The target is a PucR family transcriptional regulator from Eubacteriales, possibly just one domain of the protein. Its binding site is a mostly helical surface, where hydrophobic side chains lie among polar and charged ones.

Target sequence: MKLLTLETYLQCERNYVKTAEKLFIHRNYLLYRIERISELTGLDLDSPDIRLHILMSYRIERLSKMS

Starting design, an 80-residue minibinder: SPEEDYNFLLGLMRFRKNAAIKFKIQIKSLKKQIKIAEKTSKAEAARLKAKLKRHKKGRKLSKKYAKFMKRRAAEFAAAN

Structure prediction before any mutation:
């Protein structure tokens, strides 16, 4: 579920309330998962460059499906 | 579990590699569109060239982070 959590978190623009609602989990549980993801990956998920890159990846996927 | 965490890191690596492939495909498409637009609309060609530049950067970063995730997965496996 970590992969789905990361994907949803970034698609919701790091809005943890919106993310927790979409995942049907408590916000505190989401915060724990996001912290664990940061530790495992070594990525700073608060870095604008990392977030922009990942979001660009999701947007390119969506454009492919719309054509 | 350590197995689930390892598979998560591999999944991220694969996602980054797939994104790089998608960027490559879009770069090819944009180059074709630019050739056509240069014959008909200077403004459209400029818009497409800016989009191409962003896609080239996206591909470069996707490849970079795929390599980073591969290294992180190997480090995790060695520690667990």
């Amino acid at each position: 579920m970590k992969l789905l959590t990361l994907e949803t978190y970034l698609q919701c623009e790091r809005n943890y309330v919106k993310t927790a609602e979409k995942l049907f989990i408590h916000r505190n549980y989401l915060l724990y998962r996001i912290e664990r993801i940061s530790e495992l990956t070594g990525l700073d998920l608060d870095s604008p460059d990392i977030r922009l890159h990942i979001l660009m990846s999701y947007r390119i996927e969506r454009l492919s499906k719309m054509s | 579990s350590p197995e689930e965490d390892y598979n998560f890191l591999l999944g991220l690596m694969r996602f980054r590699k797939n994104a790089a492939i998608k960027f490559k495909i879009q770069i090819k498409s944009l180059k074709k569109q630019i050739k056509i637009a240069e014959k008909t609309s200077k403004a459209e060609a400029a818009r497409l060239k800016a989009k191409l530049k962003r896609h080239k950067k996206g591909r470069k970063l996707s490849k970079k982070y795929a390599k980073f995730m591969k290294r992180r997965a190997a480090e995790f496996a060695a520690a667990n």

On the binder's first helix, Phe8 and Leu9 rested against target Leu40 and Thr41, while Phe15, Lys22 and Phe23 lay along the target's stretch from Met56 to Glu61. The second helix reached target Leu40, Thr41, Leu43 and His53. Each trial mutated the best design so far, called the template. All structures and outcomes here were computed, and none was measured in an assay.

The first trial, Q26R, left the modelled interface about as good as before. Gln26 on the binder's first helix had leaned on target Ile60, whereas arginine only grazed Ile60 and Leu63. The starting design remained the template.

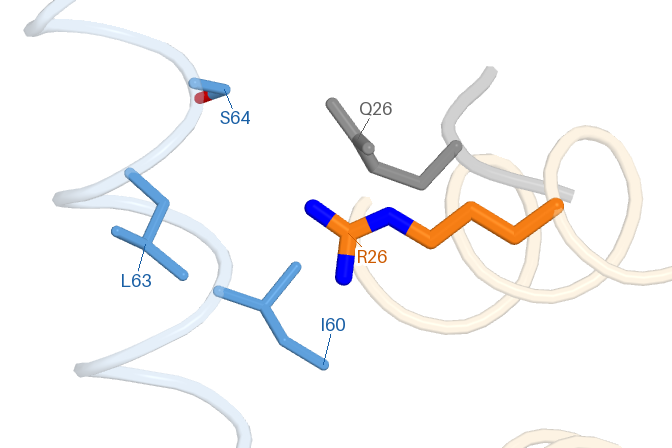
Q26R near target Ile60, Leu63 and Ser64, with the old side chain in gray, the new one in orange and the target's residues in blue. Dashes in these pictures mark polar contacts in a single prediction; the text counts only contacts that most of the models share.

K22A with F23N also scored level with the template and was set aside. Binder Ala22 still touched target Ile60 but lost the lysine's salt bridge to Glu61. Asn23 only brushed Ile60, where phenylalanine had covered Met56, Ser57 and Ile60. This end of the first helix seemed to contribute little.

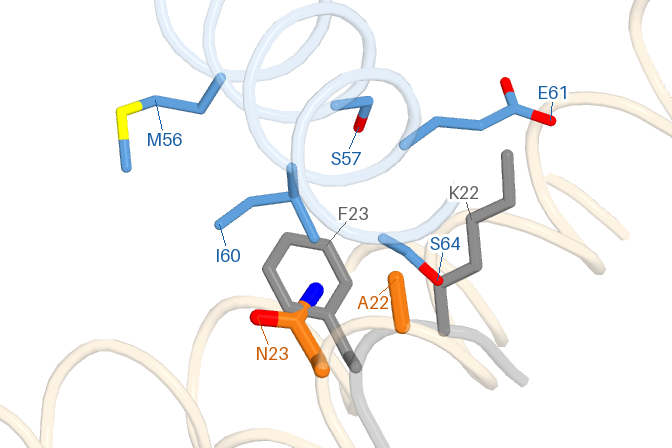
K22A and F23N beside target Met56, Ser57, Ile60 and Glu61.

G11N with F15L gave a better predicted binder. Binder position 11 had no steady target contact before or after, while position 15 moved from target Ser57 and Tyr58 to Leu3. Elsewhere, binder Arg16, Tyr65 and Phe68 gained contacts with target His53, Ile50 and Gly42, respectively. The helices may have settled differently, but neither mutation could be credited alone. Both entered the template.

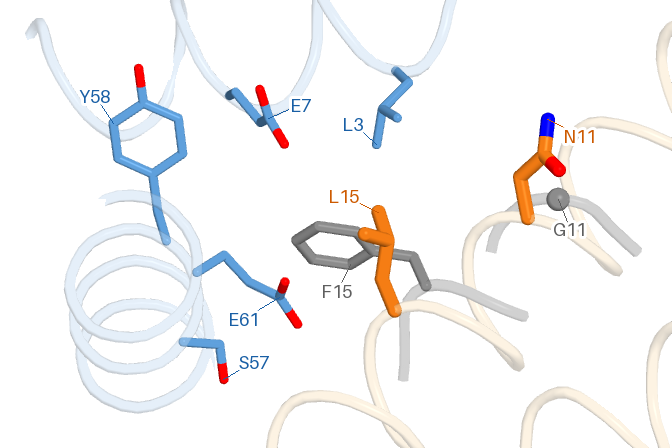
F15L and G11N with target Leu3, Glu7, Ser57, Tyr58 and Glu61.

With Y65D and R72Q, the modelled interface deteriorated sharply, and the pair was dropped. On the binder's second helix, Tyr65 had lain against target Leu43, Ile50 and His53, while Arg72 had hydrogen-bonded to the backbone of Glu39 and Leu40. The variant could not be placed on the target with confidence. A carboxylate beside hydrophobic residues or the loss of a long, positive side chain might have been responsible.

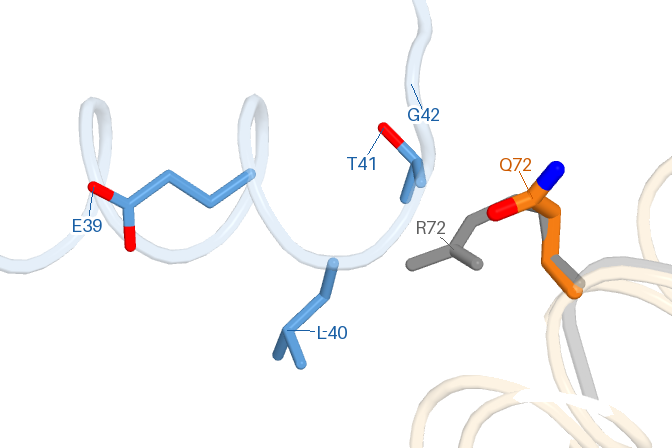
R72Q beside target Glu39, Leu40, Thr41 and Gly42.

R16F came out far ahead in the prediction and was carried forward. Arg16, on the binder's first helix, had touched and hydrogen-bonded to target His53. Phenylalanine spread across His53, Ile54 and Ser57, and binder Leu12 and Leu15 picked up target Leu6 and Tyr58, respectively. This partly hydrophobic spot may have been a poor home for a long, charged side chain, so the gain could reflect the arginine's removal as much as the ring's arrival.

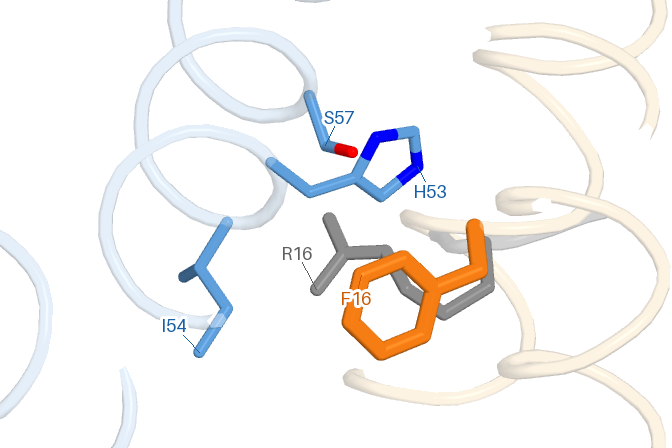
R16F with target His53, Ile54 and Ser57.

R72K made no appreciable difference to the prediction and was not kept. The binder's lysine stayed against target Thr41 but lost the backbone hydrogen bonds to Glu39 and Leu40. Those bonds appeared dispensable, at least with a long, positive side chain still present.

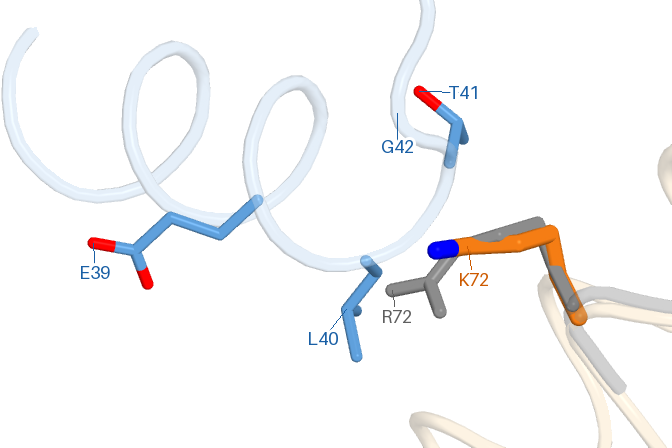
R72K near target Glu39, Leu40 and Thr41.

F23K with S62K scored on a par with the template, which stayed unchanged. Binder Lys23 gave up target Met56 and only skimmed Ile60. On the second helix, Lys62 rested on target His53 without the serine's hydrogen bonds. Once again, losing the ring at position 23 brought no net penalty.

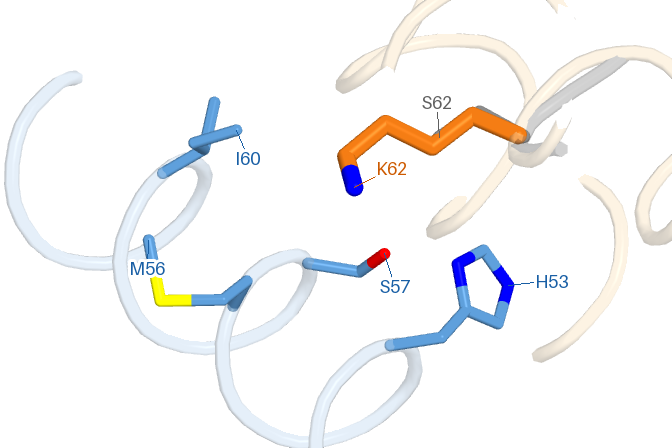
S62K with target His53, Met56, Ser57 and Ile60.

F16S was computed to be roughly neutral. The binder's serine hydrogen-bonded to target His53 in place of the ring's packing across His53, Ile54 and Ser57, and binder Ser62 lost its own bonds to His53. That such a small residue could stand in suggested that the earlier gain came largely from removing arginine. The template retained Phe16.

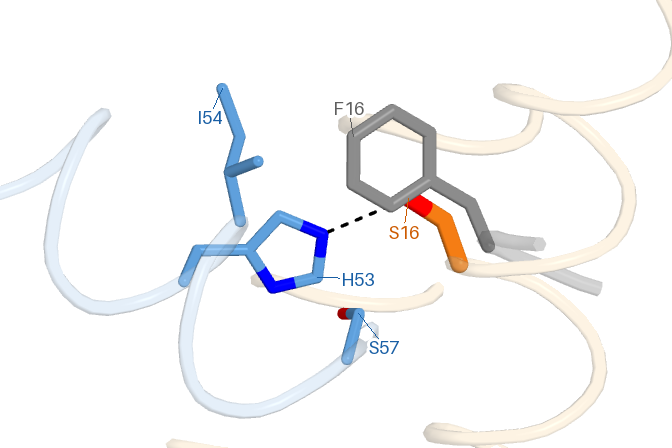
F16S beside target His53, Ile54 and Ser57.

D5E improved the modelled interface and joined the template. Asp5, near the start of the binder's first helix, already formed salt bridges with target Lys2 and Arg36 and touched Leu40. Glutamate preserved all of this and also packed against Lys2 and Arg36. Its extra methylene probably let it lie along those long side chains, and glutamate generally suits a helix better than aspartate does.

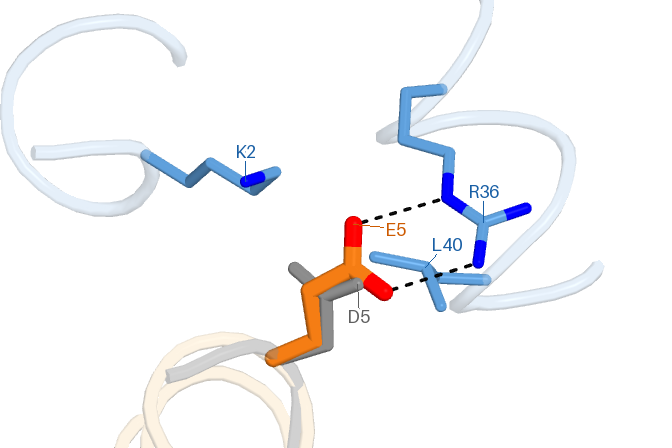
D5E with target Lys2, Arg36 and Leu40.

L61T scored neither above nor below the template to any clear degree and was left out. Threonine on the binder's second helix met target His53 as leucine had, so this contact apparently did not need a large hydrophobic residue.

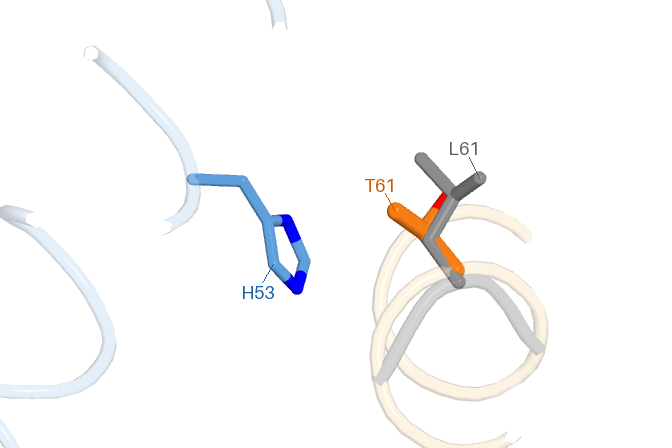
L61T next to target His53.

Y65N gave a comparable predicted binder and was not adopted. In this template, binder Tyr65 packed only on target His53, and asparagine replaced that contact with a hydrogen bond. The ring was evidently not essential here, although this did not reveal whether aspartate had caused the earlier large loss.

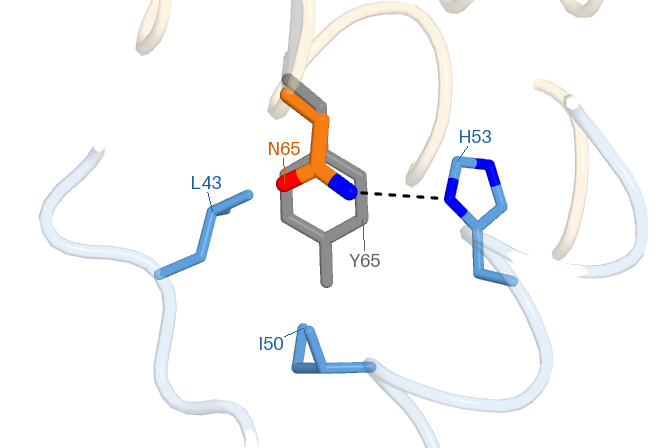
Y65N with target Leu43, Ile50 and His53.

R72K, tried now alongside binder Glu5, again left the prediction essentially unchanged. As before, lysine kept target Thr41 and gave up the backbone hydrogen bonds to Glu39 and Leu40. Arginine stayed in the template.

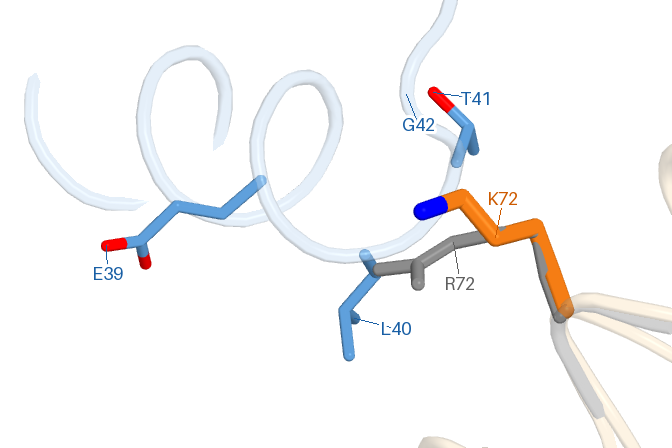
R72K among target Glu39, Leu40, Thr41 and Gly42.

H55Y was computed to be unfavorable and was discarded. Neither histidine nor tyrosine at this position on the binder's second helix made steady contact with the target, so the contacts did not explain the loss.

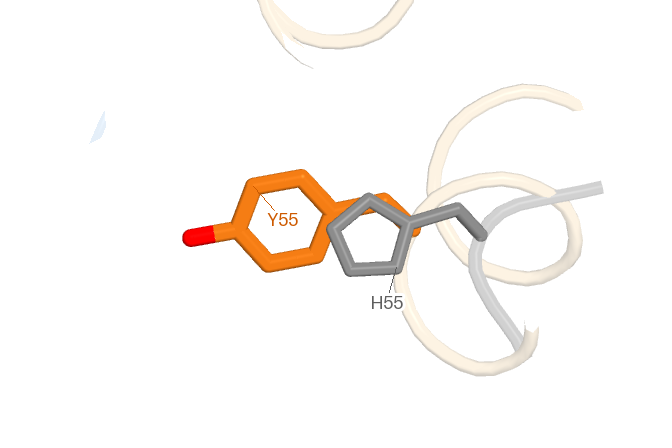
H55Y, with no target residue close enough to be drawn.

L9F produced a much poorer predicted binder and was rejected. Binder Leu9 had fitted against target Leu40 and Thr41, but phenylalanine held only Leu40. Binder Leu12, Phe68 and Arg72 also lost contact with target Leu6, Gly42 and Thr41, respectively. The ring was probably too bulky for this spot and disturbed the seating of both helices.

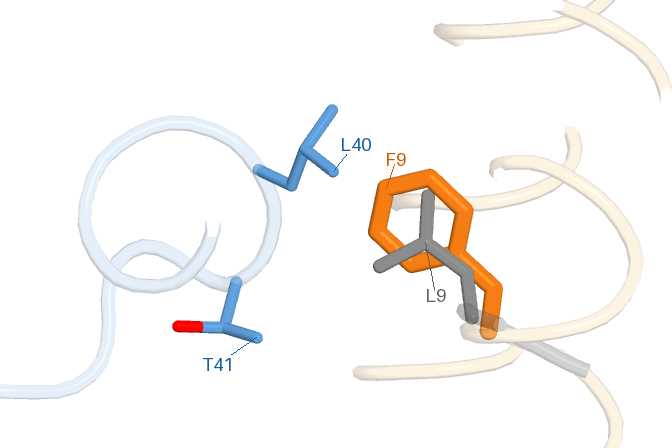
L9F against target Leu40 and Thr41.

K22T came out even with the template and was not carried forward. The binder's threonine touched target Ile60 just as lysine had, consistent with the earlier tolerance of alanine there.

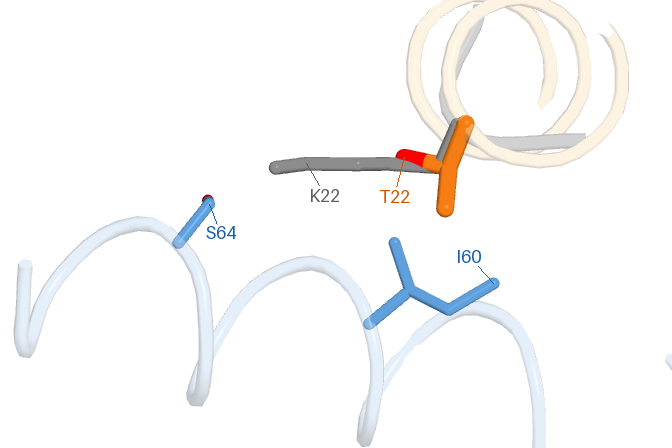
K22T near target Ile60 and Ser64.

L12F left the modelled interface no better and no worse, and the template kept leucine. Binder Leu12 had touched target Leu6, while phenylalanine reached Leu3, Leu6, Thr41, Leu43 and Ile54. There was apparently room for a ring in this hydrophobic area, but the contacts did not show why the wider packing brought no gain.

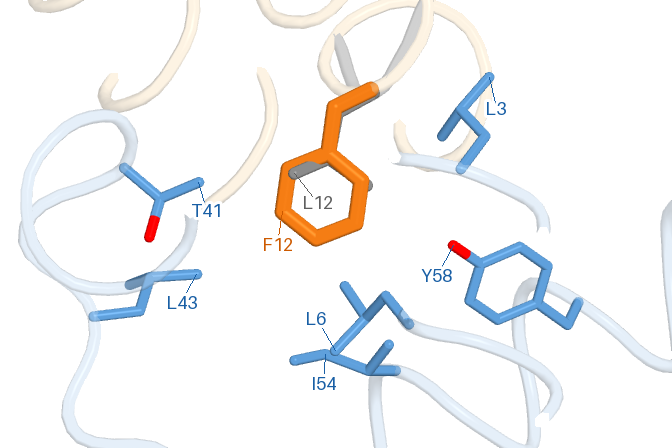
L12F among target Leu3, Leu6, Thr41, Leu43, Ile54 and Tyr58.

The best design overall carried D5E, G11N, F15L and R16F. It was a far better predicted binder than the starting design, and its interface was modelled with confidence.

Final sequence: SPEEEYNFLLNLMRLFKNAAIKFKIQIKSLKKQIKIAEKTSKAEAARLKAKLKRHKKGRKLSKKYAKFMKRRAAEFAAAN

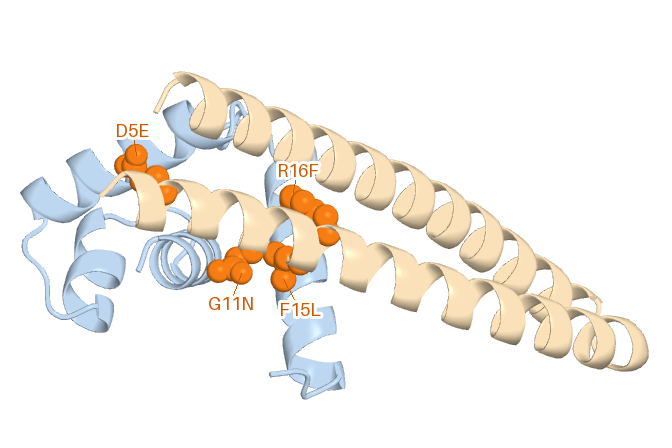
The final complex, with the target in pale blue, the binder in pale orange and the side chains that differ from the start as orange spheres.

For this target, the predictions favored a binder whose first helix combined charge pairing with well-fitted hydrophobic side chains. Glutamate was preferred to aspartate at binder position 5, facing target Lys2 and Arg36, and leucine suited position 9, against Leu40 and Thr41. Position 16, by target His53, did best uncharged, with either phenylalanine or serine. Asn11 and Leu15 were favored as a pair, and in the final model they lay against target Leu3 and against Ser57, Tyr58 and Glu61, respectively. Binder Phe8, Phe68, Met69 and Phe76 added nonpolar packing around target residues 40 to 43, though they were never varied.

Binder position 12 accepted leucine or phenylalanine, position 72 accepted arginine or lysine, and positions 22, 23, 26, 61, 62 and 65 tolerated some substitution without predicted gain. The predictions argued against phenylalanine at 9, arginine at 16, tyrosine at 55, and the combination of aspartate at 65 with glutamine at 72.